# Editing a minibinder against a lipoyl-binding domain

The target is a lipoyl-binding domain-containing protein from Planctomycetia.

Target sequence: MTSSAFYEVRIPDFEIPAARLFLTAWLSSSGTHVESDDPLCEICAGDIVIEIMAKRNGVFYHAAVDVDDELVTGTLIGKIELESQFKR

Starting minibinder: DAVRFRRLADPAVVAEIERRLREALRGRDIAELVAALRFRADDDRLLVHFALRSPDDPDDRINVAYRGRAGDPDDFVARSIEAVETGLAILRRQ

A model of the two together, with the target as the first chain:
């Protein structure tokens, strides 16, 4: 039993055709424990701010995306490792 | 200048915006999808945060906000509604 379960966190389709998407803040640090409904990061689409929420409990790891990077639909923001599975 | 900063985040202006925003949400029959609504000042801007819930799956949530100047309450409300509708469209797509 060596596999870990991960929940992928990706940018949803906002359907805001004129707006470019940017990561404006990490709200949960990489390597920290998060719970469902914890905010993970902040994305802006023009004057609209969207907070991406955790949908699982576990350890959140950032993808290789930095604040101020432009994003597109489907961009991987991070993963949540479901901690209780098969590790210690 | 404290006076200038206070005018941009005047509690009376915020209260008027909140009143109009609640009326607009009810008029669009989406008020029940807004689990929480909160304001905060951010430098010279006003933010209104919305916690949105899916009517079909209580575990599906998204938070959205509109960040703007509070000089025209009607405009602020209209843009805030756009943010809510964006969040709801994302939830419907999931």
């Amino acid at each position: 039993m060596t596999s870990s379960a991960f929940y992928e966190v990706r940018i949803p389709d906002f359907e805001i055709p004129a707006a470019r998407l940017f990561l404006t803040a990490w709200l949960s640090s990489s390597g920290t424990h998060v719970e469902s409904d914890d905010p993970l990061c902040e994305i802006c689409a023009g004057d609209i701010v969207i907070e991406i929420m955790a949908k699982r409990n576990g350890v959140f790891y950032h993808a290789a995306v930095d604040v101020d990077d432009e994003l597109v639909t489907g961009t991987l923001i991070g993963k949540i490792e479901l901690e209780s599975q098969f590790k210690r | 200048d404290a006076v200038r900063f206070r005018r941009l985040a005047d509690p009376a202006v915020v209260a008027e915006i909140e009143r109009r925003l609640r009326e607009a949400l009810r008029g669009r029959d989406i008020a029940e999808l807004v689990a929480a609504l909160r304001f905060r000042a951010d430098d010279d801007r006003l933010l209104v945060h919305f916690a949105l819930r899916s009517p079909d799956d209580p575990d599906d949530r998204i938070n959205v906000a509109y960040r703007g100047r509070a000089g025209d309450p009607d405009d602020f409300v209209a843009r805030s509604i756009e943010a809510v509708e964006t969040g709801l469209a994302i939830l419907r797509r999931q």

All structures and binding changes described here were computed, and none was checked by experiment.

## 1. Ala65→Arg

Ala65→Arg made predicted affinity much lower. Ala65 sat in the binder's third strand, where its backbone hydrogen-bonded to that of the target's Val49, as neighbouring strands do in a β-sheet. With arginine, the complex could no longer be modelled reliably. A long, charged side chain may be hard to accommodate where the strands meet. The starting design remained the current lead.

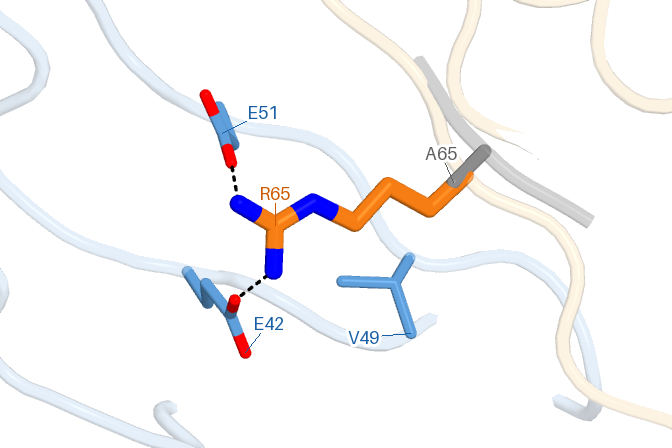
Binder edit Ala65→Arg beside the target's Glu42, Val49 and Glu51, with the old side chain gray, the new one orange and target residues blue. Each close-up shows one of several predicted models, with close polar atoms joined by dashes; some don't hold up in repeat predictions, and the text doesn't count them.

## 2. Tyr66→Arg

Tyr66→Arg came out behind in the prediction and was dropped. The tyrosine, also in strand 3, had rested against the target's Asp47. Arginine might seem a natural partner for an aspartate, but the variant had no dependable docked structure. The fit of the ring probably mattered more than an opposite charge.

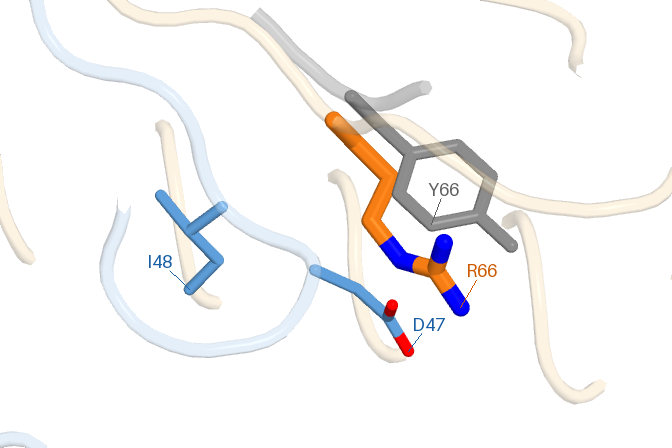
Binder edit Tyr66→Arg near the target's Asp47 and Ile48.

## 3. Asn63→Gln

With Asn63→Gln, computed binding went down sharply. This strand 3 asparagine had paired backbones with the target's Glu51, made a further hydrogen bond to it, and lain against both Glu51 and Met53. Glutamine carries the same amide one carbon farther out, yet it left the binder's placement uncertain. Reach may therefore be critical here, and Asn63 stayed.

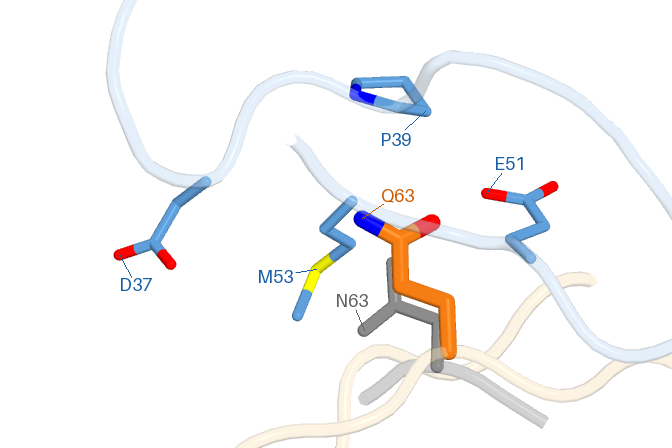
Binder edit Asn63→Gln with the target's Asp37, Pro39, Glu51 and Met53.

## 4. Ile90→Ala

Ile90→Ala was predicted to boost binding. In the binder's third helix, Ile90 had touched Pro12 and Phe14 in a target loop. Alanine kept both contacts, and the binder's neighbouring Ala89 now reached the target's Phe14 and Glu15. Trimming the side chain plausibly let helix and loop settle closer together. This variant became the current lead.

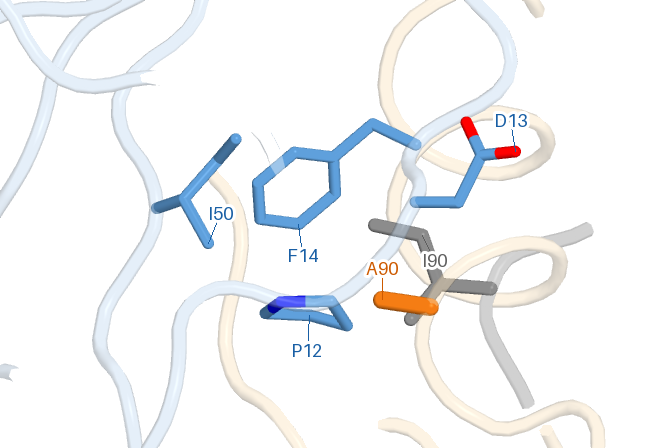
Binder edit Ile90→Ala among the target's Pro12, Asp13, Phe14 and Ile50.

## 5. Asn63→His

Asn63→His was inferior to the current lead by the score. Histidine preserved strand 3's backbone pairing with the target's Glu51 and still leaned on Glu51 and Met53, but the additional hydrogen bond to Glu51 disappeared. Taken with the glutamine result, this suggested that asparagine's short amide had the geometry the site called for, and it was retained.

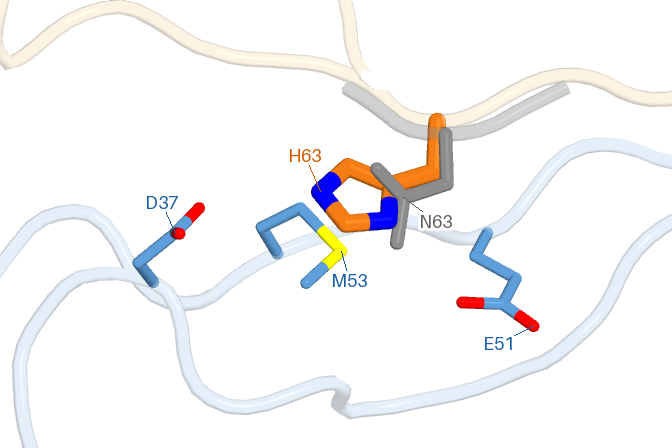
Binder edit Asn63→His facing the target's Asp37, Glu51 and Met53.

## 6. Ala90→Met

Ala90→Met came out far behind in the prediction. Alanine had tucked helix 3 against the target's Pro12 and Phe14, whereas methionine yielded no trustworthy arrangement of the two proteins. Although methionine is flexible and hydrophobic, its length probably undid the close approach that alanine allowed. The current lead kept Ala90.

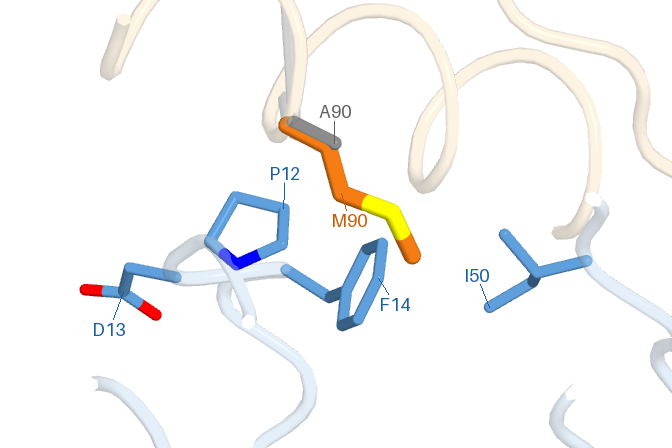
Binder edit Ala90→Met, laid onto the earlier design's pose, with the target's Pro12, Asp13, Phe14 and Ile50.

## 7. Tyr66→Arg

Tyr66→Arg, this time on the design carrying Ala90, was predicted to diminish binding greatly. As before, replacing the strand 3 ring that lay on the target's Asp47 left the docking unresolved. Seeing this in both backgrounds strengthened the inference that a flexible cation was a poor substitute for the tyrosine, which stayed in place.

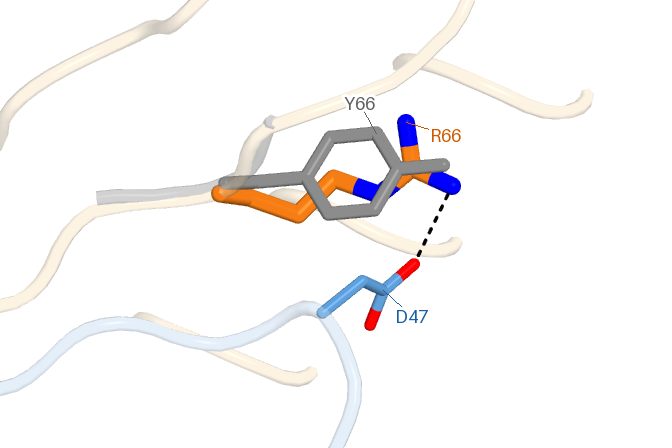
Binder edit Tyr66→Arg next to the target's Asp47.

## 8. Arg67→Tyr

For Arg67→Tyr, predicted affinity was far lower, so the edit was discarded. Arg67 had continued strand 3's pairing through a backbone hydrogen bond to the target's Asp47, and the tyrosine variant could not be placed with any certainty. Tyrosine offers the same backbone groups, so that bond alone did not explain the result. Losing a positive charge near an acidic residue may have contributed.

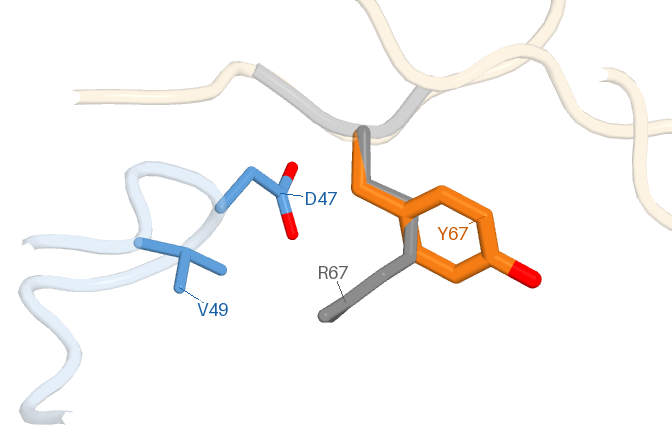
Binder edit Arg67→Tyr alongside the target's Asp47 and Val49.

## 9. Ala89→Arg

Computed binding went down with Ala89→Arg. In helix 3, alanine had nestled against the target's Phe14 and Glu15. Arginine still touched Glu15, though without a salt bridge, and traded the packing on Phe14 for a hydrogen bond to its backbone. That bond apparently did not repay the loss of a snug fit, and the current lead was unchanged.

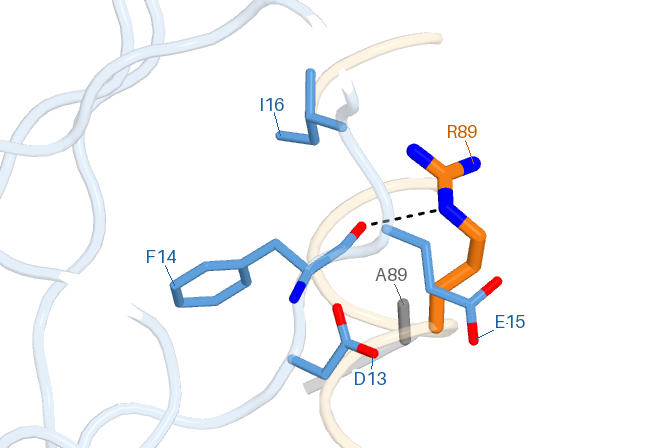
Binder edit Ala89→Arg by the target's Asp13, Phe14, Glu15 and Ile16.

## 10. Asp59→Gly

Asp59→Gly came out far ahead in the prediction. Position 59 lay in the binder loop leading into strand 3, and neither residue made lasting contact with the target, so the contacts offered no explanation. Glycine might have eased the turn, or removing a negative charge might have suited an acidic target. The variant, now carrying Gly59 and Ala90, took over as the current lead.

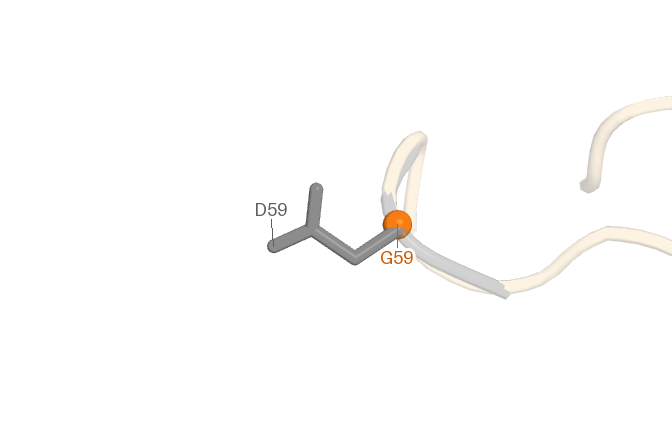
Binder edit Asp59→Gly, with no target residue close enough to be drawn.

## 11. Ala65→Ser

Ala65→Ser left predicted affinity essentially unchanged. Serine maintained strand 3's backbone hydrogen bond to the target's Val49, and its hydroxyl found no new partner. Set beside the arginine result, this suggested a position that tolerates small side chains and contributes mainly through its backbone. The current lead kept alanine.

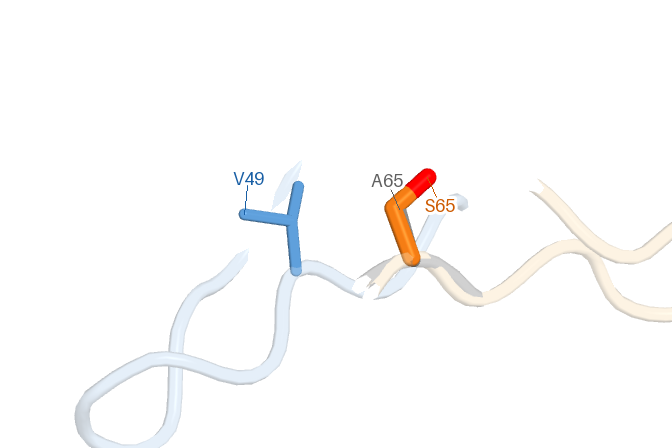
Binder edit Ala65→Ser opposite the target's Val49.

## 12. Gln94→Asn

Gln94→Asn was markedly inferior by the score and was not kept. In the current lead, this C-terminal residue just beyond helix 3 only grazed the target's Lys55. The shorter asparagine instead brushed the target's Asp13 and Glu15, while the binder's Arg93 lost its salt bridge to Glu15. The edit seemed to have unsettled the end of the helix.

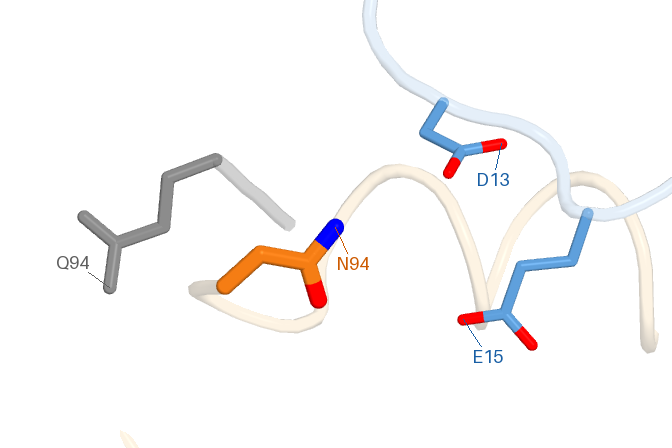
Binder edit Gln94→Asn near the target's Asp13 and Glu15, with the old binder laid onto the new pose.

## 13. Asp60→Trp

Asp60→Trp was predicted to diminish binding substantially. The aspartate, in the loop before strand 3, had formed a salt bridge with the target's Lys55 in the starting design, though it made only glancing contact in the current lead. With tryptophan, no convincing complex emerged. A bulky, uncharged ring was probably ill suited to a loop facing a lysine, and Asp60 remained.

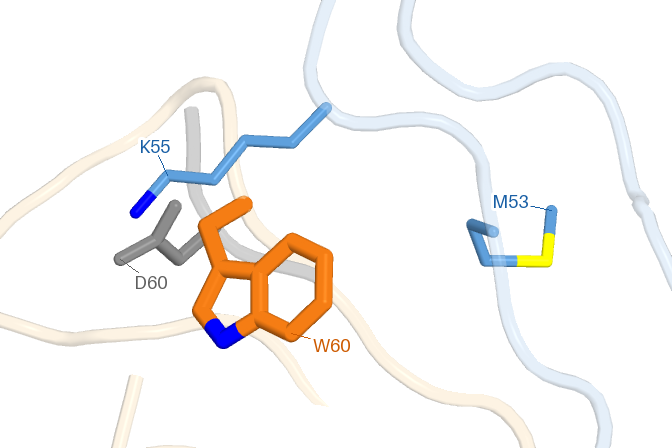
Binder edit Asp60→Trp with the target's Met53 and Lys55.

## 14. Tyr66→Trp

Predicted affinity was much lower after Tyr66→Trp. Where tyrosine had sat against the target's Asp47, tryptophan merely skimmed Asp47 and Ile48, and the binder's Arg67 lost its backbone hydrogen bond to Asp47. The larger ring may have pried that end of strand 3 away. Aromatic character alone seemed insufficient, so Tyr66 was retained again.

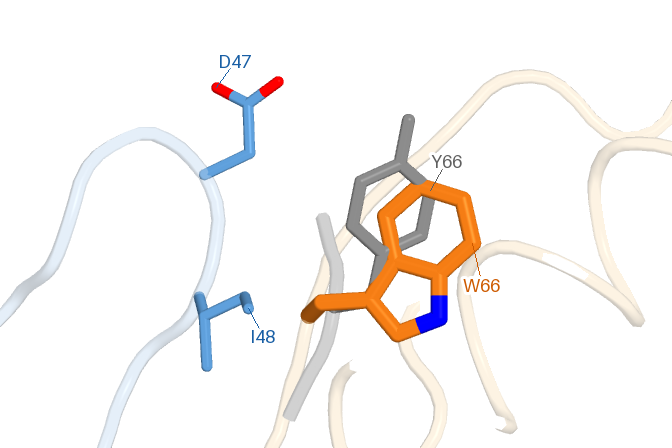
Binder edit Tyr66→Trp beside the target's Asp47 and Ile48.

## 15. Ala90→Val

With Ala90→Val, computed binding went down steeply. Valine still met the target's Pro12 and Phe14, but the binder's Ala89 lost touch with Glu15. Even a modest branched side chain appeared to hold helix 3 off the target loop. Isoleucine, methionine and valine had all fared worse than alanine, which stayed in the current lead.

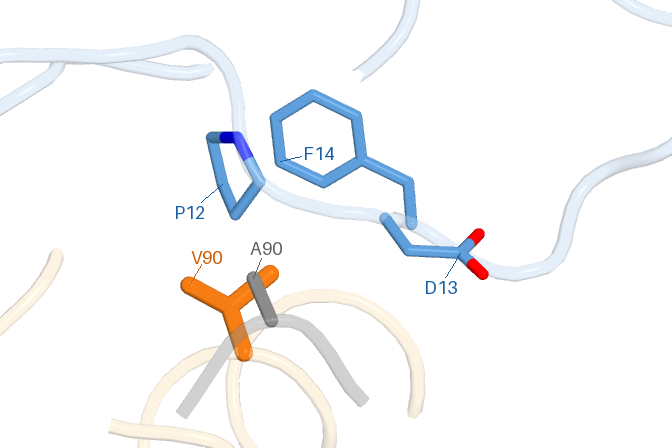
Binder edit Ala90→Val against the target's Pro12, Asp13 and Phe14.

## 16. Ile62→Phe

Ile62→Phe fell well behind in the prediction and was set aside. Early in strand 3, the isoleucine had made a hydrophobic contact with the target's Ile50. Phenylalanine is also hydrophobic, but the modelling could not settle on a bound structure for it. Its broad, rigid ring probably fitted poorly in a space suited to a branched aliphatic chain.

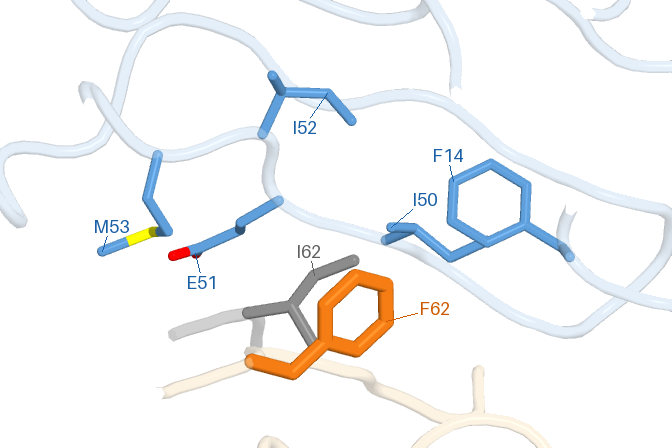
Binder edit Ile62→Phe among the target's Phe14, Ile50, Glu51, Ile52 and Met53.

## 17. Gln94→Leu

Gln94→Leu made predicted affinity considerably lower. At the binder's C-terminus, leucine lightly touched the target's Lys55 much as glutamine had, yet the salt bridge between the binder's Arg93 and the target's Glu15 vanished. Asparagine had done the same, hinting that glutamine's combination of length and polarity helped position the helix end. Gln94 was kept.

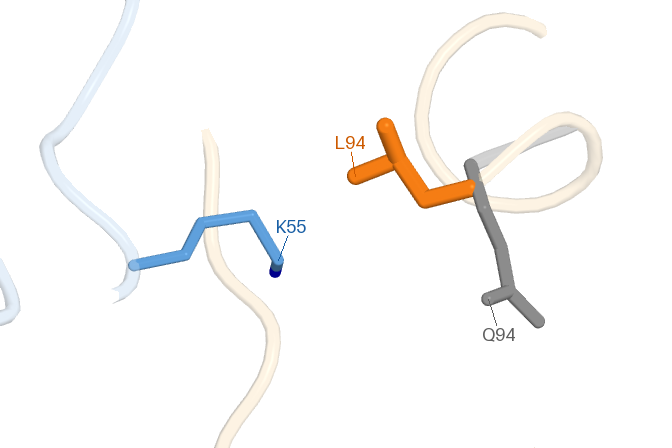
Binder edit Gln94→Leu near the target's Lys55.

## 18. Arg93→Asn

Arg93→Asn was superior to the current lead by the score. At the end of helix 3, arginine had lain on the target's Asp13 and Glu15 and formed a salt bridge with the latter. Asparagine stayed against Asp13 and hydrogen-bonded to its backbone and to Glu15, while the binder's Thr86 gained contact with the target's Ile50. A compact polar residue may have seated the helix better. Because this variant also gave up Arg93's salt bridge, that loss alone was unlikely to explain the results at position 94. The edit was carried forward.

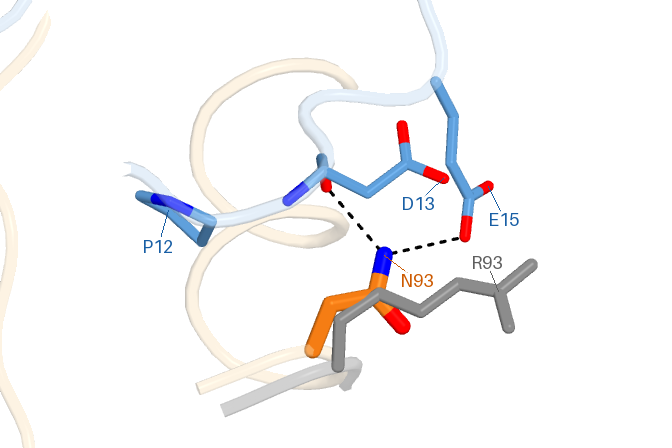
Binder edit Arg93→Asn with the target's Pro12, Asp13 and Glu15.

## The best design

The best design combined Asp59→Gly/Ile90→Ala/Arg93→Asn. It came out far ahead of the starting design in the prediction, with a confidently modelled interface.

Final minibinder: DAVRFRRLADPAVVAEIERRLREALRGRDIAELVAALRFRADDDRLLVHFALRSPDDPGDRINVAYRGRAGDPDDFVARSIEAVETGLAALRNQ

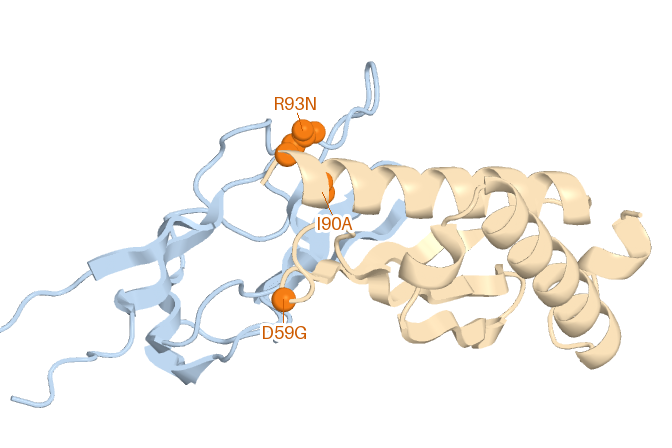
The whole final complex, with the target pale blue, the binder pale orange and side chains that differ from the start as orange spheres.

## What this target wants from a binder

The predictions favored a binder strand paired with the target's Asp47–Glu51 stretch, through the backbones of binder positions 63, 65 and 67. The preferred side chains were asparagine at 63 to hydrogen-bond with the target's Glu51, alanine or serine at 65, tyrosine at 66 against the target's Asp47, and arginine at 67. The binder's Ile62 and Val64 covered the target's Ile50. Every larger replacement tried along this strand had lower predicted affinity, as did swapping the residues at 66 and 67 for each other's type.

On helix 3, the predictions favored a close fit: alanines at 89 and 90 against the target's Pro12–Glu15 loop, a short hydrogen-bonding asparagine at 93, and glutamine just beyond at 94. The binder's Ala83 and Thr86, never varied, supplied further packing, the first on the target's Ile48 and the second on Phe14, Ile16 and Ile50. In the loop before strand 3, glycine was strongly preferred to aspartate at 59 despite making no steady contact.

Salt bridges completed the final model, linking the binder's Arg45, Asp60, Arg61 and Arg92 to the target's Asp47, Lys55, Asp37 and Glu15, respectively. Even so, no newly introduced arginine improved computed binding. The predictions argued against adding charge simply because an acidic residue was nearby, and against bulk at positions 60, 62, 65, 89 and 90.